# Nanobody swaps against Callosobruchus maculatus thioredoxin

The target is thioredoxin from Callosobruchus maculatus: MVTPVKGKEELESHLRSAGKKLVVVEFYASWCHTCQKMGQKFEEVKNEFPDVIFLKVDVDENVELSQEYEITNMPTYILFKRNEVVGSFTGNKVETLSKLITQKLLGQN

The starting nanobody, numbered sequentially along its chain: DVQLQESGGGLVQAGGSLRLSCAASGSISSFEAMGWWRQAPGKEREFVARIESGGKIKLADSVKGRFTISIDSAENTLALQMNRLKPEDTAVYYCFAGGYRFYWGQGTQVTVSS

Backbone model:
């Protein structure tokens, strides 16, 4: 199951401990219909990429984080490598997310 | 694009009431949720009240029984009726509207004196 994160310090801890692994963070809200559908698909994506770290952030419980990463649409997926943003995706097409993950695994250090 | 404009803030004594309004430039019925968050000086922005499509309402525990959230479809506005105000309700109150995209207003100051 995708690991929920609460607070900026917890997110930063996960990013630091990830080493060279790709980290994918889903920003979502419980009232967001698209987020509900994508959340089920996001769990399936996690199972397809065992070497990728998957986290989720509820924007209702993490307003500071949502402001820091300028989240204006949901769901939004931010990809990190070595504690830096390397990509993002907003939308409802899980195939686009999976392609982005694959690109970042193959094309990055 | 949607713009949100809050109004109705001000100074009020403890025990008093205020009514906040939020005017939206786009159809209010197109959002999955609308609501109010607030931010006191030196604190993080916190949830106050939300009304979801279909009419489900959620209130923060600290305001239950004192605040009422409503939508006026004819005026295309969201309202927050705040009764029995306490000094700890002092904050900038932000209107929020969300779905696939979401928007914040610029905020309106509410100050509750003891």
């Amino acid at each position: 199951m995708v690991t929920p994160v609460k607070g900026k310090e917890e997110l930063e801890s996960h990013l630091r401990s990830a080493g060279k692994k790709l980290v994918v963070v889903e920003f979502y809200a419980s009232w967001c219909h698209t987020c509900q559908k994508m959340g089920q698909k996001f769990e399936e994506v996690k199972n397809e990429f065992p070497d990728v770290i998957f986290l989720k952030v509820d924007v209702d419980e993490n307003v500071e984080l949502s402001q820091e990463y300028e989240i204006t649409n949901m769901p939004t997926y931010i990809l990190f490598k070595r504690n830096e943003v390397v990509g993002s995706f907003t939308g409802n097409k899980v195939e686009t997310l999976s392609k982005l993950i694959t690109q970042k695994l193959l094309g990055q250090n | 694009d949607v713009q949100l404009q809050e109004s109705g803030g001000g100074l009020v004594q403890a025990g008093g009431s205020l009514r906040l309004s939020c005017a939206a430039s786009g159809s209010i019925s197109s959002f999955e949720a609308m609501g109010w968050w607030r931010q006191a000086p030196g604190k993080e922005r916190e949830f106050v009240a939300r009304i979801e499509s279909g009419g489900k309402i959620k209130l923060a525990d600290s305001v239950k029984g004192r605040f009422t959230i409503s939508i006026d479809s004819a005026e295309n506005t969201l309202a927050l009726q705040m009764n029995r105000l306490k000094p700890e309700d002092t904050a900038v109150y932000y209107c929020f509207a969300g779905g696939y995209r979401f928007y914040w207003g610029q905020g309106t100051q509410v100050t509750v004196s003891s």

The structures, and the verdicts on whether a swap helps, harms or preserves binding, are computed rather than measured.

## CDR loops around target Trp31 and Met74

The first variant carries Gly99Tyr, and its predicted affinity for the target worsens. Gly99, in the binder's CDR3, only grazes target Trp31, Cys32 and Met74. With tyrosine there, the complex cannot be modelled reliably. A large ring may not fit where glycine has no side chain at all. The starting design remains the running best.

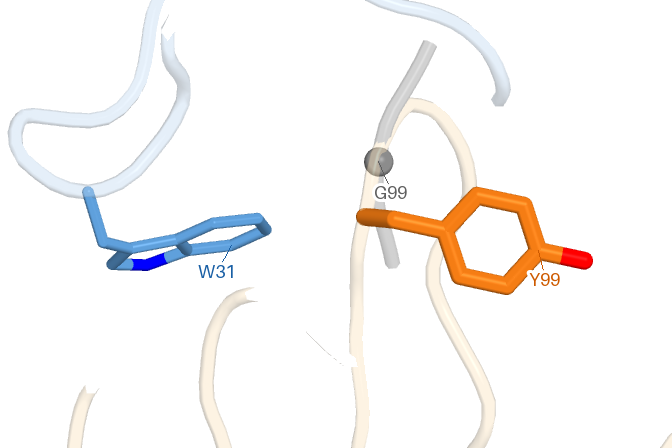
Gly99Tyr beside target Trp31, with the old residue in gray, the new one in orange and the target in blue. These views use one predicted model apiece and draw its polar contacts as dashes; the description keeps to bonds found in a majority of the models.

Carrying Glu32Asp + Phe102Met, the binder is predicted to bind far more strongly than the running best. In CDR1, Glu32 rests on target His33 and hydrogen-bonds to its backbone. The shorter Asp32 does the same, but also bonds to the histidine's side chain and packs against target Trp31 and Cys32. In CDR3, Met102 keeps phenylalanine's packing on target Ile71, Thr72 and Met74, along with the backbone hydrogen bond to Thr72. The visible gains are at Asp32, though either swap could contribute. Both are carried forward.

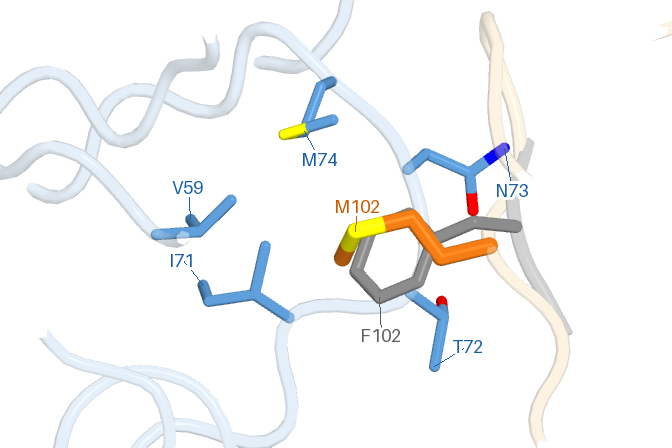
Phe102Met among target Val59, Ile71, Thr72, Asn73 and Met74.

The Arg50Leu + Met102Asn variant is expected to bind less strongly than the running best. In CDR2, Leu50 still touches target Trp31 but cannot replace arginine's salt bridge to target Asp60. Polar Asn102 keeps the backbone bond to target Thr72 but loses methionine's packing, and binder Tyr100 comes off target Asn73. Losing either the charge pair or the nonpolar contact could explain the result, and neither swap is kept.

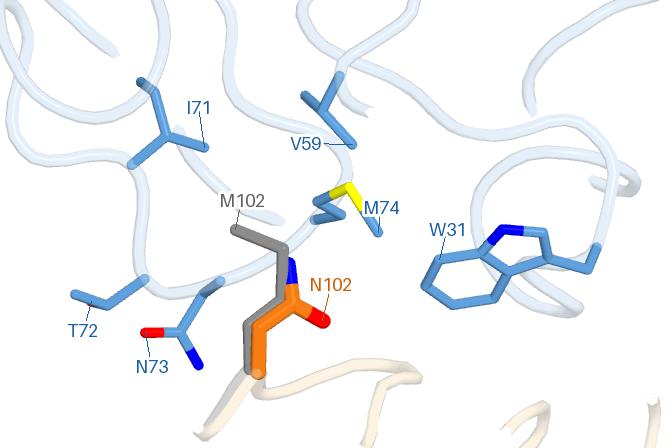
Met102Asn near target Trp31, Val59 and the stretch from Ile71 to Met74.

With Ala33Ile, computed affinity falls. Alanine and isoleucine at this CDR1 position both lie against target Trp31, but in the variant binder Glu52 loses its own contact with that tryptophan. The branched side chain may crowd its neighbor out, so Ala33 stays.

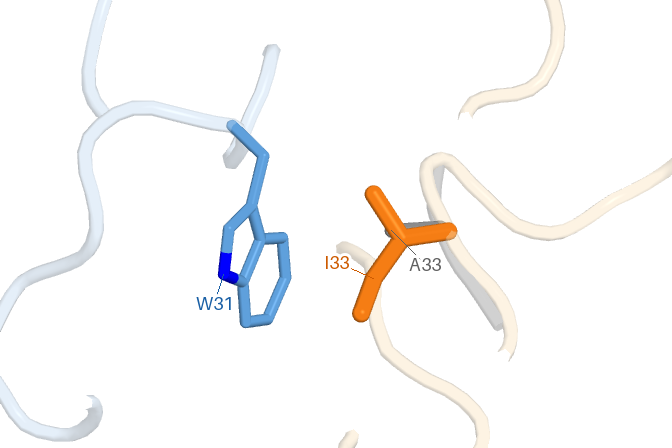
Ala33Ile next to target Trp31.

Carrying Asp32His + Gly99Leu, the binder forms a far weaker predicted interaction than the running best. No dependable placement emerges, so the new contacts are unknown. Histidine removes the carboxylate that bonds to target His33, while leucine puts bulk where tyrosine already fared poorly. Either may be responsible, and both are dropped.

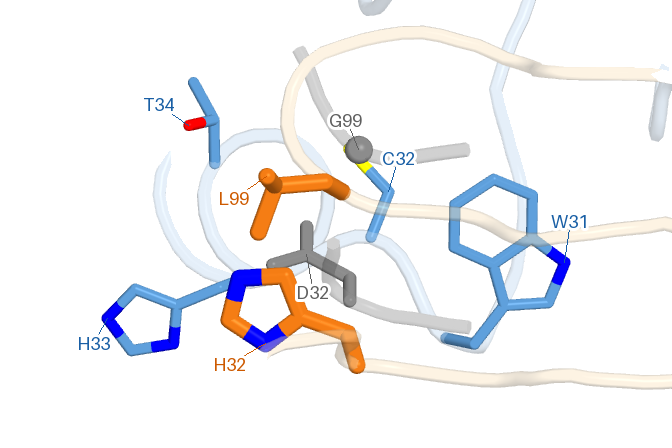
Asp32His + Gly99Leu with target Trp31, Cys32, His33 and Thr34.

The Arg101Asn variant is modelled to bind about as strongly as the running best. Arg101, in CDR3, leans on target Asn73, whereas asparagine hydrogen-bonds to it. This looks like an even trade, suggesting that the positive charge is not essential here. Arg101 is retained.

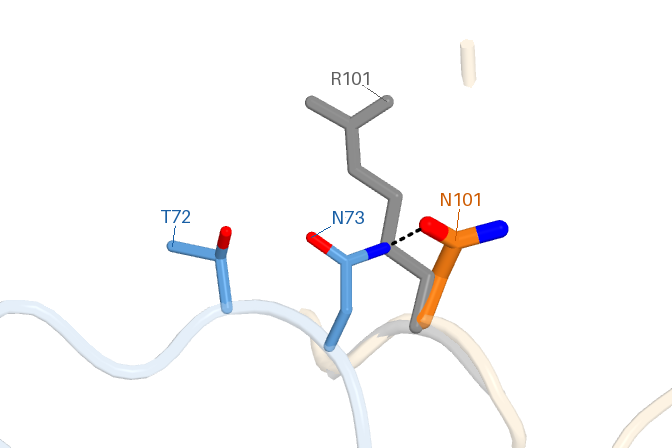
Arg101Asn alongside target Thr72 and Asn73.

## Target His33 and the Ile71 to Met74 loop

For Asp32Ser + Arg101Phe, predicted affinity drops sharply. The binder's position on the target becomes too uncertain to read contacts from. Serine is shorter than aspartate and uncharged, so it may fail to hold target His33, and phenylalanine may suit polar target Asn73 less well than arginine does. The effects cannot be separated, and the running best stands.

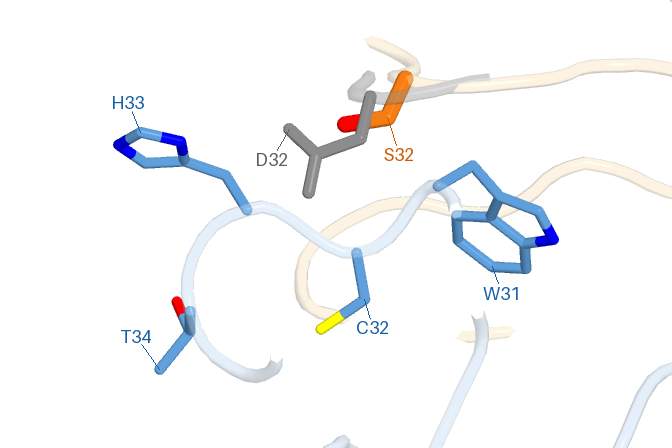
Asp32Ser by target Trp31, Cys32, His33 and Thr34.

Carrying Ser53Asp, the binder forms a stronger computed interaction than the running best. Ser53, in CDR2, hardly reaches target His33, while Asp53 packs against it and forms a hydrogen bond. A carboxylate is a good acceptor for a histidine ring NH, which plausibly explains the gain. Asp53 joins Asp32 and Met102 in the running best.

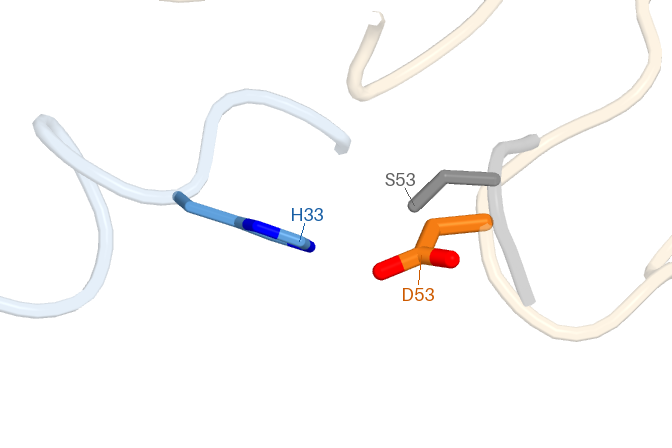
Ser53Asp and target His33.

The Asp32Leu + Met102Val variant is predicted to bind far less strongly than the running best. It yields no trustworthy model of the complex, leaving only chemistry as a guide. Leucine is close to aspartate in size, but its side chain cannot hydrogen-bond to target His33. Valine is shorter than methionine and may not span target Ile71 and Met74. Neither is adopted.

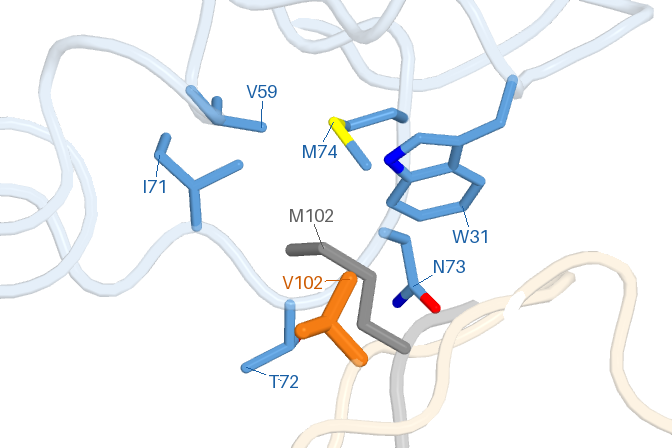
Met102Val with target Trp31, Val59 and Ile71 through Met74.

With Glu52Asp + Tyr100Lys, modelled affinity worsens. Shortening Glu52 in CDR2 removes its contact with target Trp31. In CDR3, Lys100 keeps the backbone bond to target Met74 but loses tyrosine's packing on target Thr34, Asn73 and Thr90. Binder Asp32 also loses its bond to the side chain of target His33. New contacts of binder Glu44 with target Glu64 and binder Trp104 with target Val63 apparently do not compensate, and the pair is set aside.

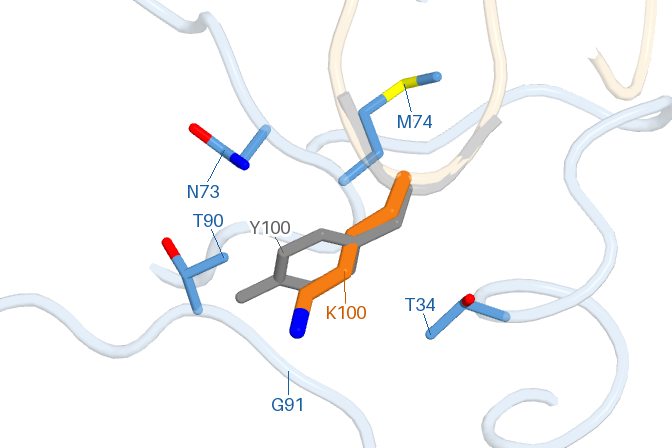
Tyr100Lys among target Thr34, Asn73, Met74, Thr90 and Gly91.

## Target Asp60, Trp31 and the CDR3 contacts

The Arg50Lys variant is expected to bind about as strongly as the running best. Like arginine, lysine lies against target Trp31 and forms a salt bridge with target Asp60. The binder's framework adjusts: Trp37 trades contact with target Val63 for a hydrogen bond to the backbone of target Asp60, while Glu44 and Arg45 meet target Glu64 and Val63, respectively. Either long, positive side chain seems to serve, and Arg50 stays.

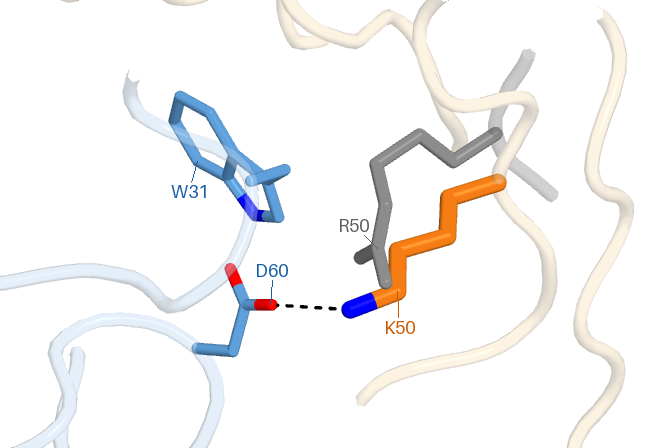
Arg50Lys beside target Trp31 and Asp60.

Given Gly98Phe + Tyr100Lys, the binder's predicted affinity falls steeply. Gly98, in CDR3, only brushes target Trp31, whereas Phe98 presses on target Trp31, Cys32 and Met74. Lys100 loses tyrosine's packing, and its backbone bonds to target Asn73 instead of Met74. Binder Asp32 comes away from target Trp31 and Cys32 and loses its bond to the side chain of target His33. The new ring may gain its contacts by displacing more useful ones, though it is not tested alone. Both swaps are discarded.

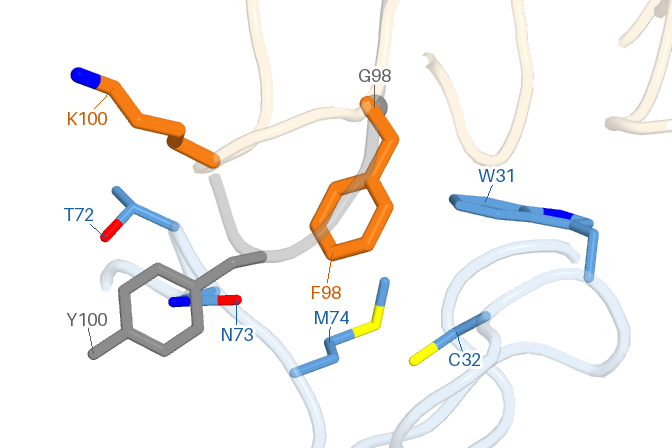
Gly98Phe + Tyr100Lys, with the old binder laid onto the new pose, near target Trp31, Cys32, Thr72, Asn73 and Met74.

For Lys56Ala + Tyr100Ser, computed affinity improves. Position 56, in CDR2, makes no lasting target contact as either lysine or alanine. Ser100 gives up the ring's packing but keeps the backbone bond to target Met74 and adds a hydrogen bond to target Thr34. A small hydroxyl side chain may suit this polar spot, although an indirect benefit from removing the charge of Lys56 cannot be excluded. Both swaps enter the running best.

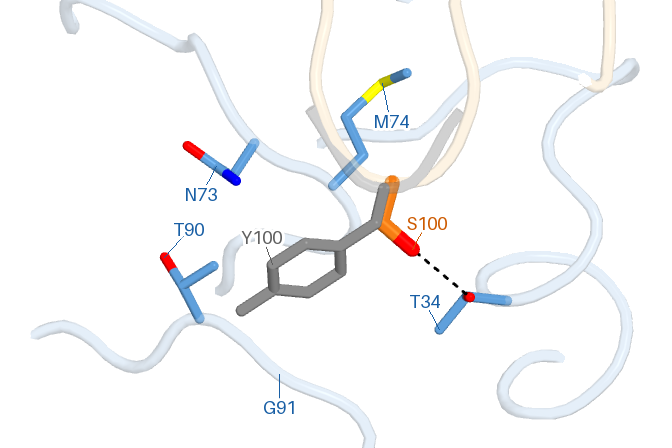
Tyr100Ser among target Thr34, Asn73, Met74, Thr90 and Gly91.

Carrying Met102Leu, the binder forms a weaker predicted interaction than the running best. Leucine preserves the backbone bond to target Thr72 and the packing on target Thr72 and Met74, but no longer reaches target Ile71. Binder Glu44 gains contact with the like-charged target Glu64. Since this swap comes alone, it suggests that reach matters at position 102 as well as nonpolar character. Met102 is kept.

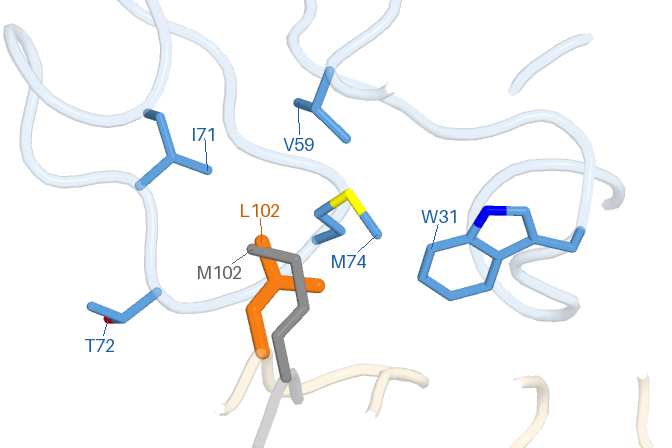
Met102Leu near target Trp31, Val59, Ile71, Thr72 and Met74.

The Asp53Tyr + Phe96Tyr variant is modelled to bind far less strongly than the running best. Tyr53 loses aspartate's hydrogen bond to target His33 and finds no stable partner. In CDR3, Phe96 packs against target Trp31, while Tyr96 merely skims target Trp31 and Asp60, perhaps because the added hydroxyl shifts the ring. Binder Met102 also loses its packing on target Ile71 and Thr72. The loss cannot be assigned to one swap, and neither is kept.

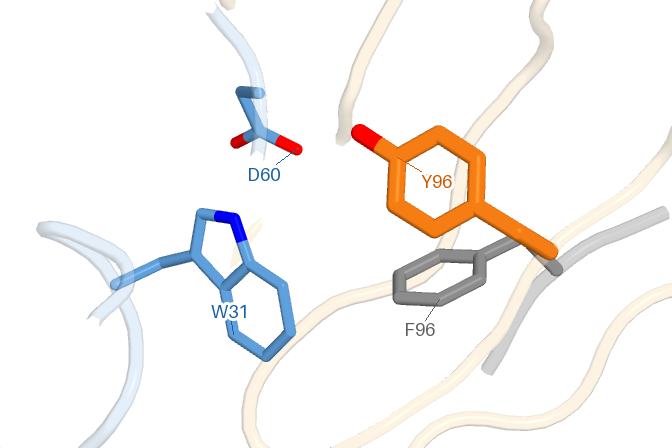
Phe96Tyr with target Trp31 and Asp60.

With Gly54Ser + Gly99Ala, predicted affinity improves. Position 54, in CDR2, has no persistent target contact before or after, and Ala99 grazes target Trp31, Cys32 and Met74 just as glycine does. The contacts therefore do not explain the gain. Replacing glycines may stiffen the loops, and a methyl group seems to fit at position 99 where larger groups may not. Both swaps are carried forward.

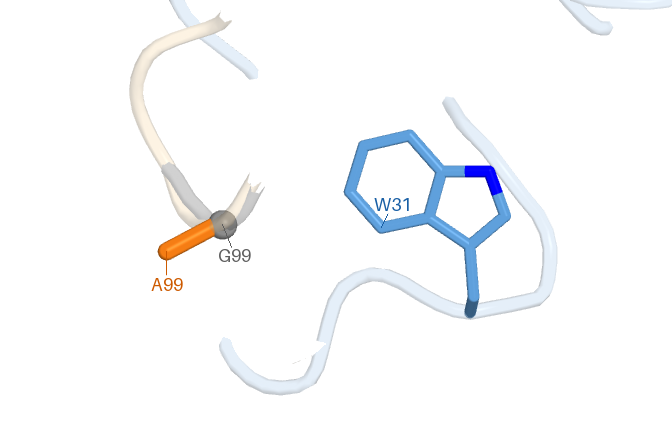
Gly99Ala next to target Trp31.

## The whole interface

The best design overall carries Glu32Asp + Ser53Asp + Gly54Ser + Lys56Ala + Gly99Ala + Tyr100Ser + Phe102Met. It is predicted to bind far more strongly than the starting nanobody, and its interface is modelled with confidence.

Its sequence: DVQLQESGGGLVQAGGSLRLSCAASGSISSFDAMGWWRQAPGKEREFVARIEDSGAIKLADSVKGRFTISIDSAENTLALQMNRLKPEDTAVYYCFAGASRMYWGQGTQVTVSS

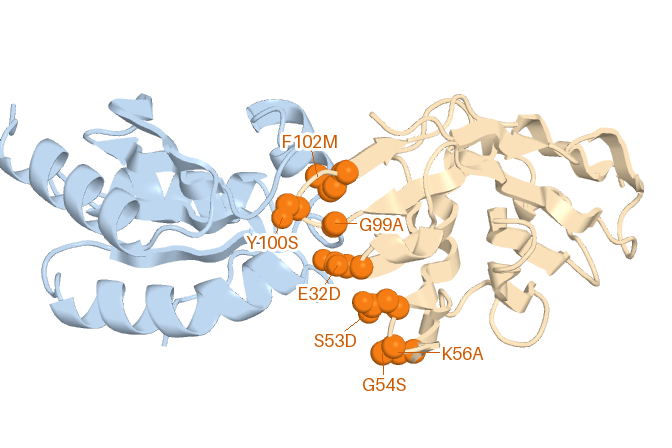
The final complex, with the target in pale blue, the binder in pale orange and the side chains that differ from the start as orange spheres.

The predictions favor a binder that surrounds target Trp31 and offers short acidic side chains to target His33. Binder Ala33, Arg50, Glu52, Phe96 and Met102 pack around the tryptophan, while Asp32 touches it too and joins Asp53 in hydrogen-bonding to the histidine. Arginine or lysine at binder position 50 pairs with target Asp60, and framework Trp37 and Glu44 cover target Val63.

Along the target's Ile71 to Met74 loop, the favored CDR3 makes backbone hydrogen bonds from positions 100 and 102. Position 102 does best with methionine, which is nonpolar and long enough to reach target Ile71. Position 101 accepts arginine or asparagine. Small residues, Ala99 and Ser100, feature in the best design, though each arrives with a partner swap.

The predictions disfavor isoleucine at binder position 33, tyrosine at 99 and leucine at 102. With less certainty, because the swaps come in pairs, they also argue against giving up Asp32, Asp53 or the positive charge at 50, shortening Glu52, or placing tyrosine at 96, phenylalanine at 98 or lysine at 100.